# Antibody Fv variants against a DUF5659 domain-containing protein from Arcobacteraceae

Target sequence: MNNKTTHLINILTQLLDGKKLSSIDIRASNSNQYFCTIKNNGIELIEVIKPNLTNRGYHLERRLNLSDDNLKKAKQYLDKLKGIV

Starting Fv, with each chain numbered sequentially: VH: DVQLQESGPSLVKPSQTLSLTCSVTGDSSRYFQWSWIRKFPGNRLEYMGYVLGGRITEYNPSLKSRISITRDTSKNQYYLDLNSVTTEDTATYYCANGSTHYWGQGTLVTVSA VL: DIVLTQSPATLSVTPGNSVSLSCRASQSVNNLLHWYQQKSHESPRLLIKYASESASGIPSRFRGRGRGTRFRLSINSVETEDFGMYFCQQTLGYHYTFGGGTKLEIK

The two are predicted to dock like this:
């Protein structure tokens, strides 16, 4: 299991737990790529622009859309990443 | 904060169905993965399964033929049904919120003739 | 099933000393290993997630490390409130499994 897959599993698991995540919460360079990958797999994220506290800048906070269809897609993708297809 | 509380019988006869309720209170609107876990005599823990959202379930393969986990969102409750119990199902049963910090107190269910 | 073997089964320690608890997986679980504490008459509490990340509100004296098949939970300067059972759990597959536990008791 490579580093990208490990990060995707960790992010999806936390999103499925109801957590709000942003690129600054992920201990990986270029972490926005993981959120893009999730969206490209058909999973809807609610994204909210938040200001950075210590400088002029912004980041996106993400959580799952809570519809049952979206939760099913997120769970199916998580199982695929874990190799449980 | 969210609080979970198990309820149901403490004694069930072999071959019957064990039915438990988990009642959820507090601010539960952001949580949608609801689990059952049991602890056998001798401190062995077993993850039984969960319901995700309203209808999406995942069950321990060893229990899959006997287990059902369901949720009633209008009552803020979810349920465990375990069919055809034996004395080997004697355990303390916990409801829990997915991968979070919130667990019920646990309820001991004894299966005995 | 992925079998998690915890050792030692019982660990006696004088408060103030440090200990390390072991969890070994029968196959690689990458970093998908979590640690729980269960004190007498209490429900389990999540301590460490994903091998090394502290759960919310967990004292810094609890630290996890490992990847693959070998994992450790360290407790630096054990306090009297730390005595109880410690379980590891893997979440790689459909079937989550727990280790058999380590009992931490006063020496």
């Amino acid at each position: 299991m490579n580093n990208k897959t490990t990060h995707l599993i960790n992010i999806l698991t936390q999103l499925l737990d109801g957590k709000k995540l942003s690129s600054i919460d992920i201990r990986a360079s270029n972490s926005n790529q993981y959120f893009c990958t999730i969206k490209n797999n058909g999973i809807e994220l609610i994204e909210v622009i938040k200001p950075n506290l210590t400088n002029r800048g912004y980041h996106l906070e993400r959580r799952l859309n809570l519809s049952d269809d979206n939760l099913k897609k997120a769970k199916q993708y998580l199982d695929k990443l874990k190799g449980i297809v | 904060d969210v609080q979970l509380q198990e309820s149901g019988p403490s004694l069930v006869k072999p071959s019957q169905t064990l039915s438990l309720t988990c009642s959820v209170t507090g601010d539960s609107s952001r949580y949608f993965q609801w689990s059952w876990i049991r602890k056998f005599p001798g401190n062995r823990l077993e993850y039984m399964g969960y319901v995700l959202g309203g209808r999406i379930t995942e069950y321990n393969p060893s229990l899959k033929s006997r287990i059902s986990i369901t949720r009633d969102t209008s009552k803020n409750q979810y349920y465990l049904d375990l069919n055809s119990v034996t004395t080997e199902d004697t355990a303390t049963y916990y409801c829990a919120n997915g991968s979070t910090h919130y667990w019920g107190q646990g309820t001991l269910v004894t299966v005995s003739a | 099933d992925i079998v998690l073997t915890q050792s030692p089964a019982t660990l006696s320690v004088t408060p103030g000393n440090s200990v390390s608890l072991s969890c070994r997986a029968s196959q690689s679980v990458n970093n998908l290993l979590h640690w729980y504490q269960q004190k007498s008459h209490e429900s389990p509490r999540l301590l460490i997630k994903y091998a090394s990340e502290s759960a919310s509100g967990i004292p810094s004296r609890f630290r996890g490390r490992g990847r693959g098949t070998r994992f450790r939970l360290s407790i630096n300067s054990v306090e009297t409130e730390d005595f109880g059972m410690y379980f590891c759990q893997q979440t790689l597959g459909y079937h989550y499994t727990f280790g058999g536990g380590t009992k931490l008791e006063i020496k």

All structures and binding effects described here are computational predictions, with no experimental measurement behind them.

## Loops of the heavy and light chains

Heavy Leu52Asp + light Tyr50His makes the modelled interface deteriorate sharply relative to the starting design. Originally, heavy Leu52 in CDR-H2 rests against target Leu16 and Lys75, and light Tyr50 in CDR-L2 against target Asn10 and Thr13. The variant cannot be placed reliably on the target. Burying a carboxylate at a leucine contact is plausibly costly, but the two changes cannot be separated. The starting design remains the current lead.

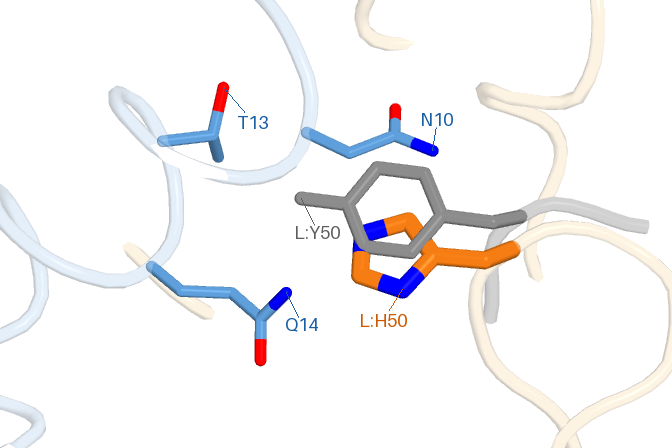
Light Tyr50His laid onto the earlier design's pose near target Asn10, Thr13 and Gln14, with the old side chain gray, the new one orange and target residues blue. Only one of the repeated predictions is pictured each time, with dashes for its possible hydrogen bonds; some don't hold up in repeat predictions, and the text doesn't count them.

With heavy Arg30Ser + light Tyr94Arg, predicted affinity increases, and this variant becomes the current lead. Heavy Arg30 in CDR-H1 only grazes target Asp17, Gly18 and Lys19, and serine keeps just a faint contact with Gly18. In CDR-L3, light Arg94 preserves the tyrosine's packing on target Ile84 and its hydrogen bond to that residue's backbone. It also brings positive charge near target Lys75, which loses a hydrogen bond from heavy Tyr50. These contacts do not explain the gain, and neither change can be credited alone.

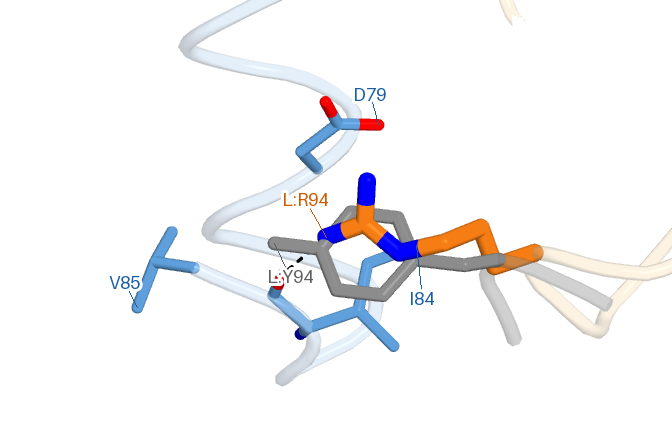
Light Tyr94Arg with target Asp79, Ile84 and Val85.

Heavy Ser30Tyr + heavy Gly53Trp is predicted to be damaging. Tyr30 finds no lasting contact, while Trp53 in CDR-H2 lies against target Leu66 and Leu71, where glycine only skimmed Asp68 and Leu71. Heavy Phe32 and Arg55 gain packing on target Asp17 and Asp68, respectively. However, heavy Phe32 leaves target Leu71, heavy Tyr50 leaves target Lys75, and heavy Gly54 loses its backbone hydrogen bond to target Asp68. The bulky indole may displace its neighbours, although its effect is not isolated.

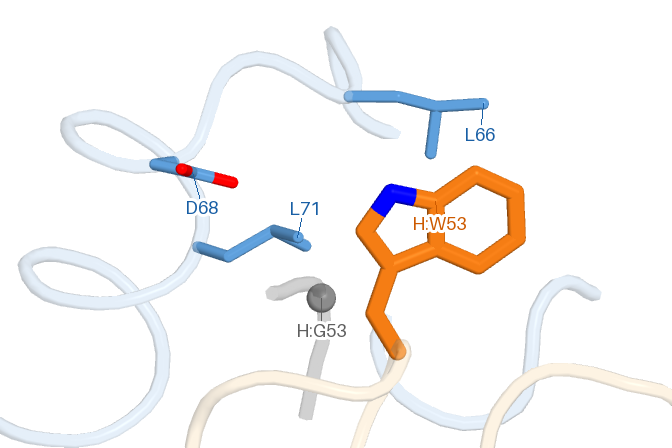
Heavy Gly53Trp with target Leu66, Asp68 and Leu71.

Light Tyr50Pro improves the modelled interface and is carried forward. In the current lead, the tyrosine lies against target Thr13 and Gln14, whereas proline makes no persistent contact. Two hydrogen bonds appear elsewhere: a backbone bond from heavy Arg55 to target Asp68, and one from heavy Asn97 to target Asp17. Removing the large ring may let the heavy chain settle more favorably.

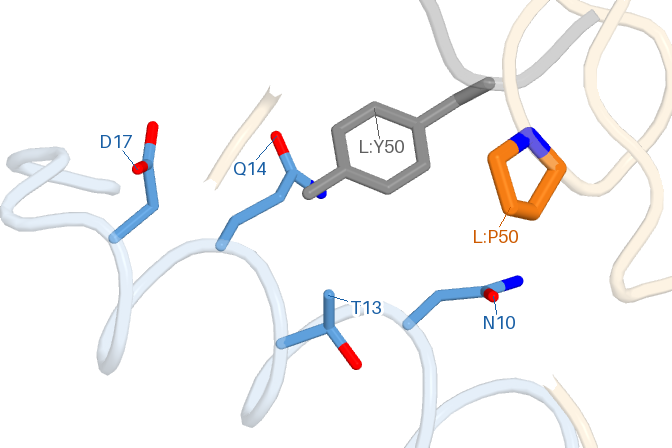
Light Tyr50Pro with target Asn10, Thr13, Gln14 and Asp17.

## CDR-H2 and the light-chain edge

Predicted affinity decreases with heavy Ile56Leu. The isoleucine in CDR-H2 spans target Leu71, Lys72 and Lys75, but leucine reaches only Lys72. Heavy Tyr50 regains its hydrogen bond to target Lys75, while heavy Glu58 loses its salt bridge to that lysine and heavy Arg55 its bond to target Asp68. Since the two side chains are isomers, shape seems to matter more here than hydrophobicity alone.

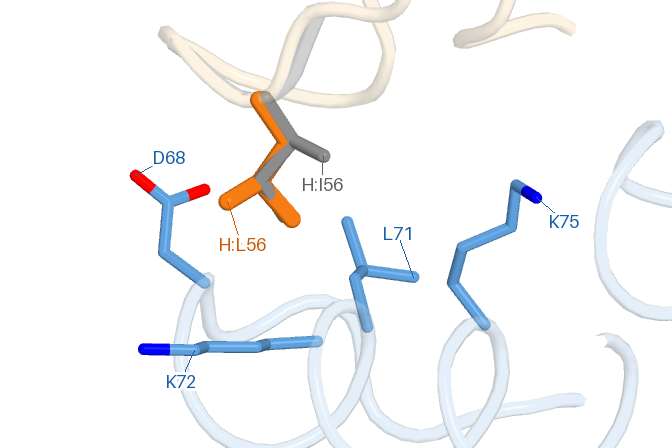
Heavy Ile56Leu with target Asp68, Leu71, Lys72 and Lys75.

The light Asn31Asp variant is less likely to bind, by the model. Asparagine at this CDR-L1 position hardly reaches target Thr6, and aspartate forms a new hydrogen bond to target Asn10. Heavy Asn97 meanwhile loses its bond to target Asp17. One bond to a neutral partner may not repay the cost of removing water from a charged group.

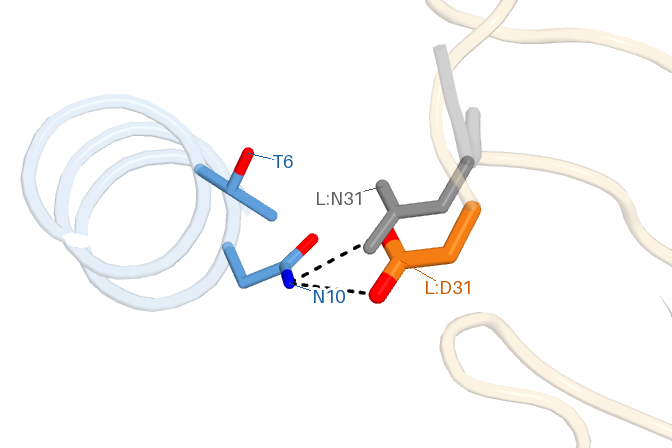
Light Asn31Asp with target Thr6 and Asn10.

Light Arg94Ile is predicted to be severely damaging. Both side chains lie against target Ile84, so the local contact says little. The losses fall in the heavy chain, where Arg55 and Asn97 give up their bonds to target Asp68 and Asp17, and Ile56 leaves target Lys75. A short, branched, nonpolar side chain at light position 94 may disturb the seating of the whole Fv.

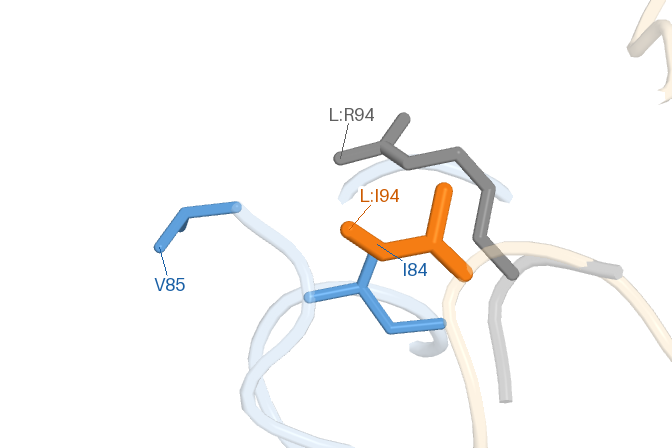
Light Arg94Ile with target Ile84 and Val85.

With heavy Ile56Val, the modelled interface deteriorates markedly. Valine touches target Asp68 and Lys72, losing the isoleucine's contacts with Leu71 and Lys75. Heavy Leu52 also leaves target Leu71, and target Asp17 loses both the heavy Asn97 bond and packing from heavy Ser99. Together with the leucine result, this suggests that the site needs both the branching and the length of isoleucine.

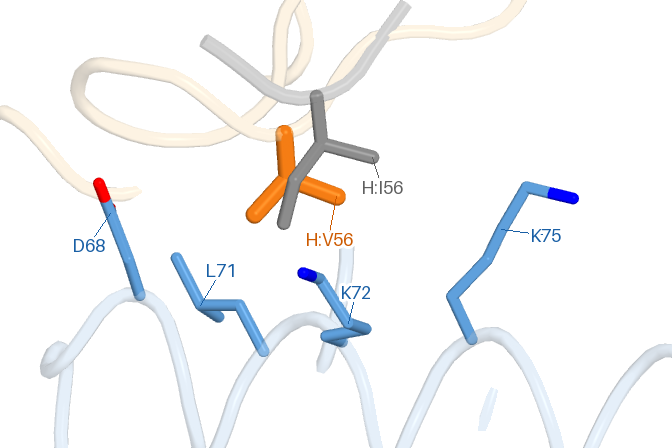
Heavy Ile56Val with target Asp68, Leu71, Lys72 and Lys75.

## CDR-H3 and CDR-L3

Predicted affinity falls steeply for heavy Gly98Ile + light Leu92Asp. In the current lead, heavy Gly98 in CDR-H3 makes a backbone hydrogen bond to target Asp17, and light Leu92 in CDR-L3 rests on target Lys82. The variant yields no dependable binding arrangement. Isoleucine could crowd a close backbone approach, and aspartate would give up nonpolar contact with the lysine; either or both may be responsible.

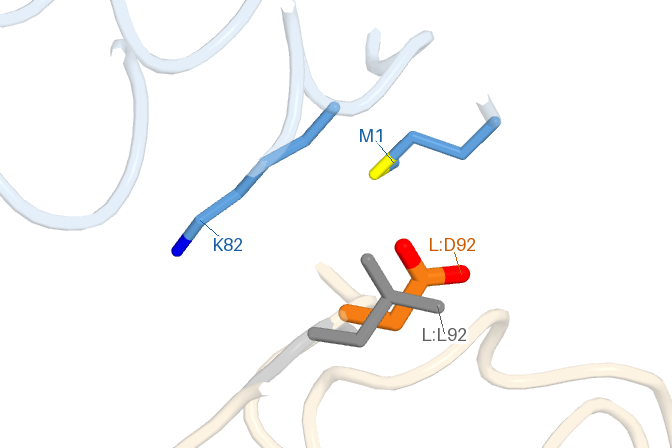
Light Leu92Asp with target Met1 and Lys82.

Light Arg94Lys is predicted to be tolerated, with no clear advantage, so arginine stays. Lysine does not hold the contact with target Ile84, and the bond from heavy Asn97 to target Asp17 disappears, yet neither loss has an evident cost. Set beside the isoleucine variant, this suggests that a long, flexible, basic side chain matters more than packing on Ile84.

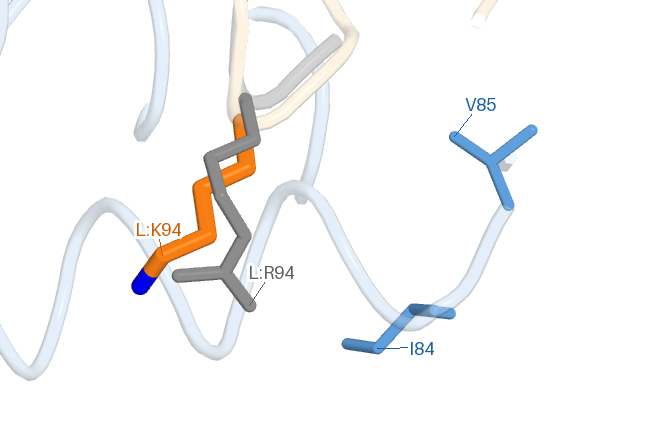
Light Arg94Lys with target Ile84 and Val85.

Heavy Ser99Ile lowers predicted affinity. The serine in CDR-H3 engages target Asp17 through a backbone hydrogen bond, a side-chain hydrogen bond and packing, and isoleucine retains only the backbone bond. Heavy Phe32 gains contact with target Leu64, but the bonds from heavy Arg55 and Asn97 are lost. A small hydroxyl-bearing residue probably suits the carboxylate better than a hydrocarbon can.

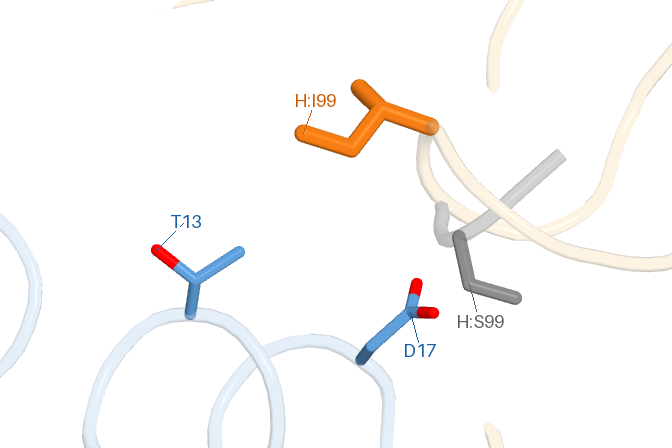
Heavy Ser99Ile with target Thr13 and Asp17.

The light Gly93Asp variant is far less likely to bind, by the model. This CDR-L3 glycine only brushes target Ile84, yet with aspartate no trustworthy complex emerges. So slight a contact cannot account for the result. The loop may need glycine's backbone freedom, or there may be no room for a charged side chain.

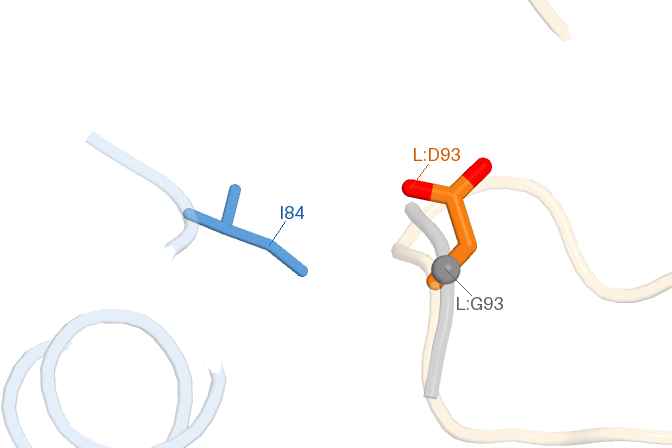
Light Gly93Asp with target Ile84.

The modelled interface also deteriorates with light Thr91Asn. Both residues make a backbone hydrogen bond to target Lys82, and the only loss is the heavy Asn97 bond to target Asp17. That bond also vanished without penalty in light Arg94Lys, so the contacts leave this result unexplained. Threonine may help support the shape of CDR-L3.

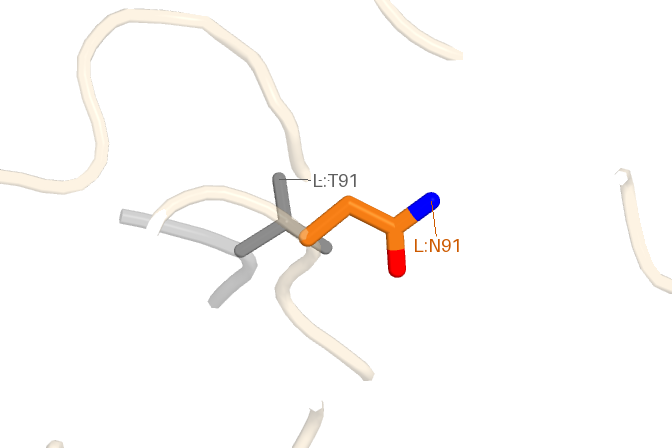
Light Thr91Asn, with no target residue close enough to be drawn.

## Heavy-chain loops around target Asp68 and Asp17

Heavy Arg55Lys leaves predicted affinity essentially unchanged and is not adopted. The arginine in CDR-H2 makes a backbone hydrogen bond to target Asp68, whereas lysine retains only marginal contact. The heavy Asn97 bond is again absent. Neither bond appears essential, though both side chains keep a positive charge near the acidic target residue.

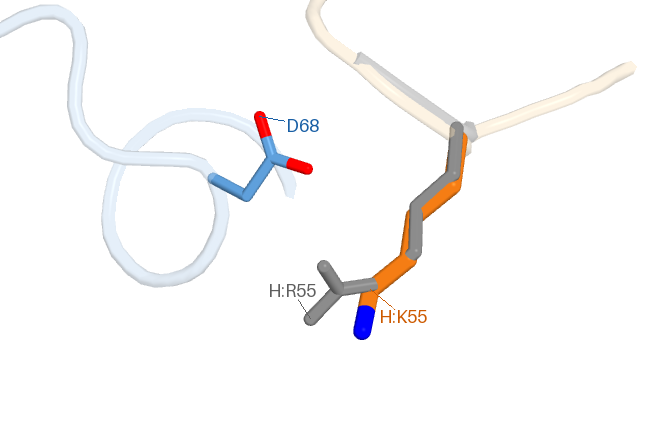
Heavy Arg55Lys with target Asp68.

Heavy Phe32Pro is predicted to be advantageous and becomes the current lead. The phenylalanine in CDR-H1 sits against target Leu16, Gly18, Leu66 and Leu71. Proline keeps all four contacts and adds target Asp17, showing that this largely nonpolar patch does not require an aromatic ring in the model. The compact ring may fit more closely while also restraining the loop.

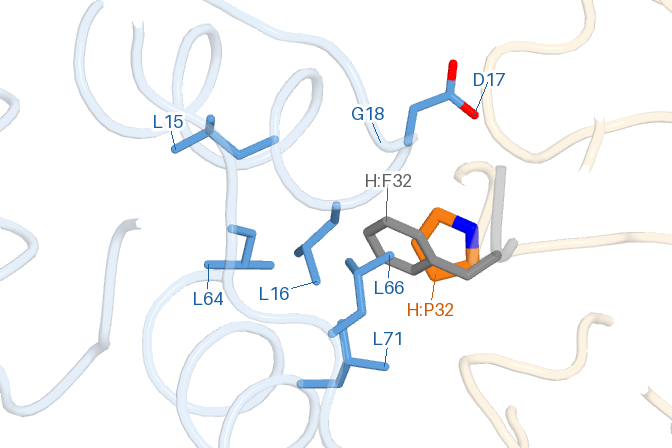
Heavy Phe32Pro with target Leu15, Leu16, Asp17, Gly18, Leu64, Leu66 and Leu71.

For heavy Thr100Arg, the modelled interface neither improves nor deteriorates appreciably, and threonine is retained. Neither residue at this CDR-H3 position makes sustained contact with the target, which probably explains why added length and charge have so little effect.

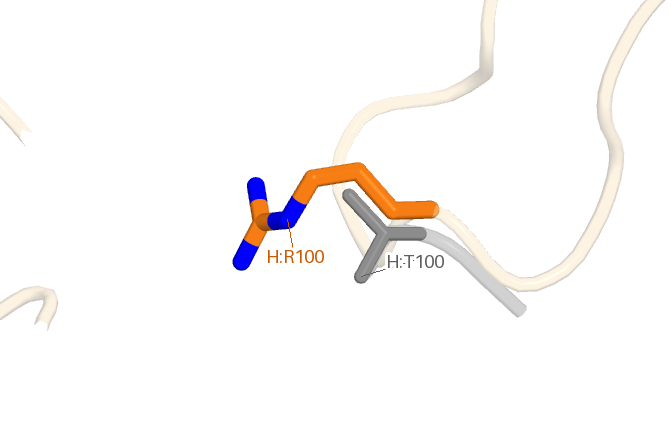
Heavy Thr100Arg, with no target residue close enough to be drawn.

## What the predictions favor at this target

The best design carries heavy Arg30Ser + heavy Phe32Pro + light Tyr50Pro + light Tyr94Arg. Its interface is modelled with confidence, and it is far more likely to bind, by the model, than the starting Fv.

Its sequence is: VH: DVQLQESGPSLVKPSQTLSLTCSVTGDSSSYPQWSWIRKFPGNRLEYMGYVLGGRITEYNPSLKSRISITRDTSKNQYYLDLNSVTTEDTATYYCANGSTHYWGQGTLVTVSA VL: DIVLTQSPATLSVTPGNSVSLSCRASQSVNNLLHWYQQKSHESPRLLIKPASESASGIPSRFRGRGRGTRFRLSINSVETEDFGMYFCQQTLGRHYTFGGGTKLEIK

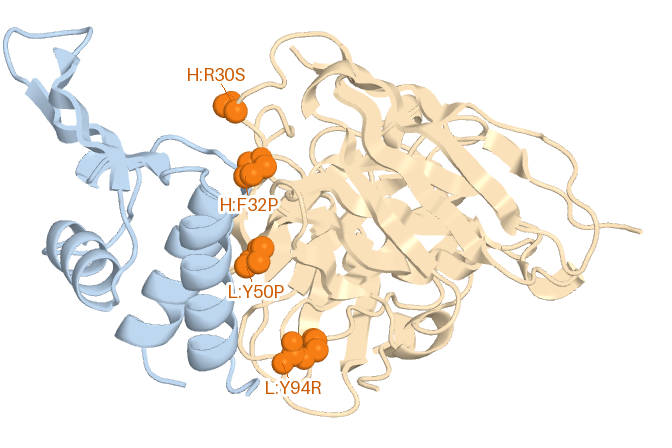
The whole final complex, with the target pale blue, the binder pale orange and side chains that differ from the start as orange spheres.

The predictions favor closely fitted nonpolar side chains over target Leu16, Leu66 and Leu71 and against Lys72 and Lys75. Heavy Pro32, Leu52 and Ile56 supply these, with isoleucine preferred to both leucine and valine at position 56. Heavy Tyr50 also lies against target Lys75, and heavy Glu58 forms a salt bridge with it. The target's acidic residues are met by small residues and backbone hydrogen bonds: heavy Gly98 and Ser99 at Asp17, and heavy Gly54 at Asp68, beside an Arg55 that can also be lysine.

In the light chain, Asn30 and Leu32 contact target Met1, Thr6 and Ile9, while Thr91 and Leu92 hold target Lys82. The model prefers proline to tyrosine at light position 50, and favors glycine at 93 and a long basic residue at 94, near target Ile84.

Changes to avoid, on these predictions, are aspartate at light 31 or 93, asparagine at light 91, and isoleucine at light 94 or heavy 99. Aspartate at heavy 52 or light 92 and added bulk at heavy 53 or 98 are also suspect, though each appears only alongside a second change.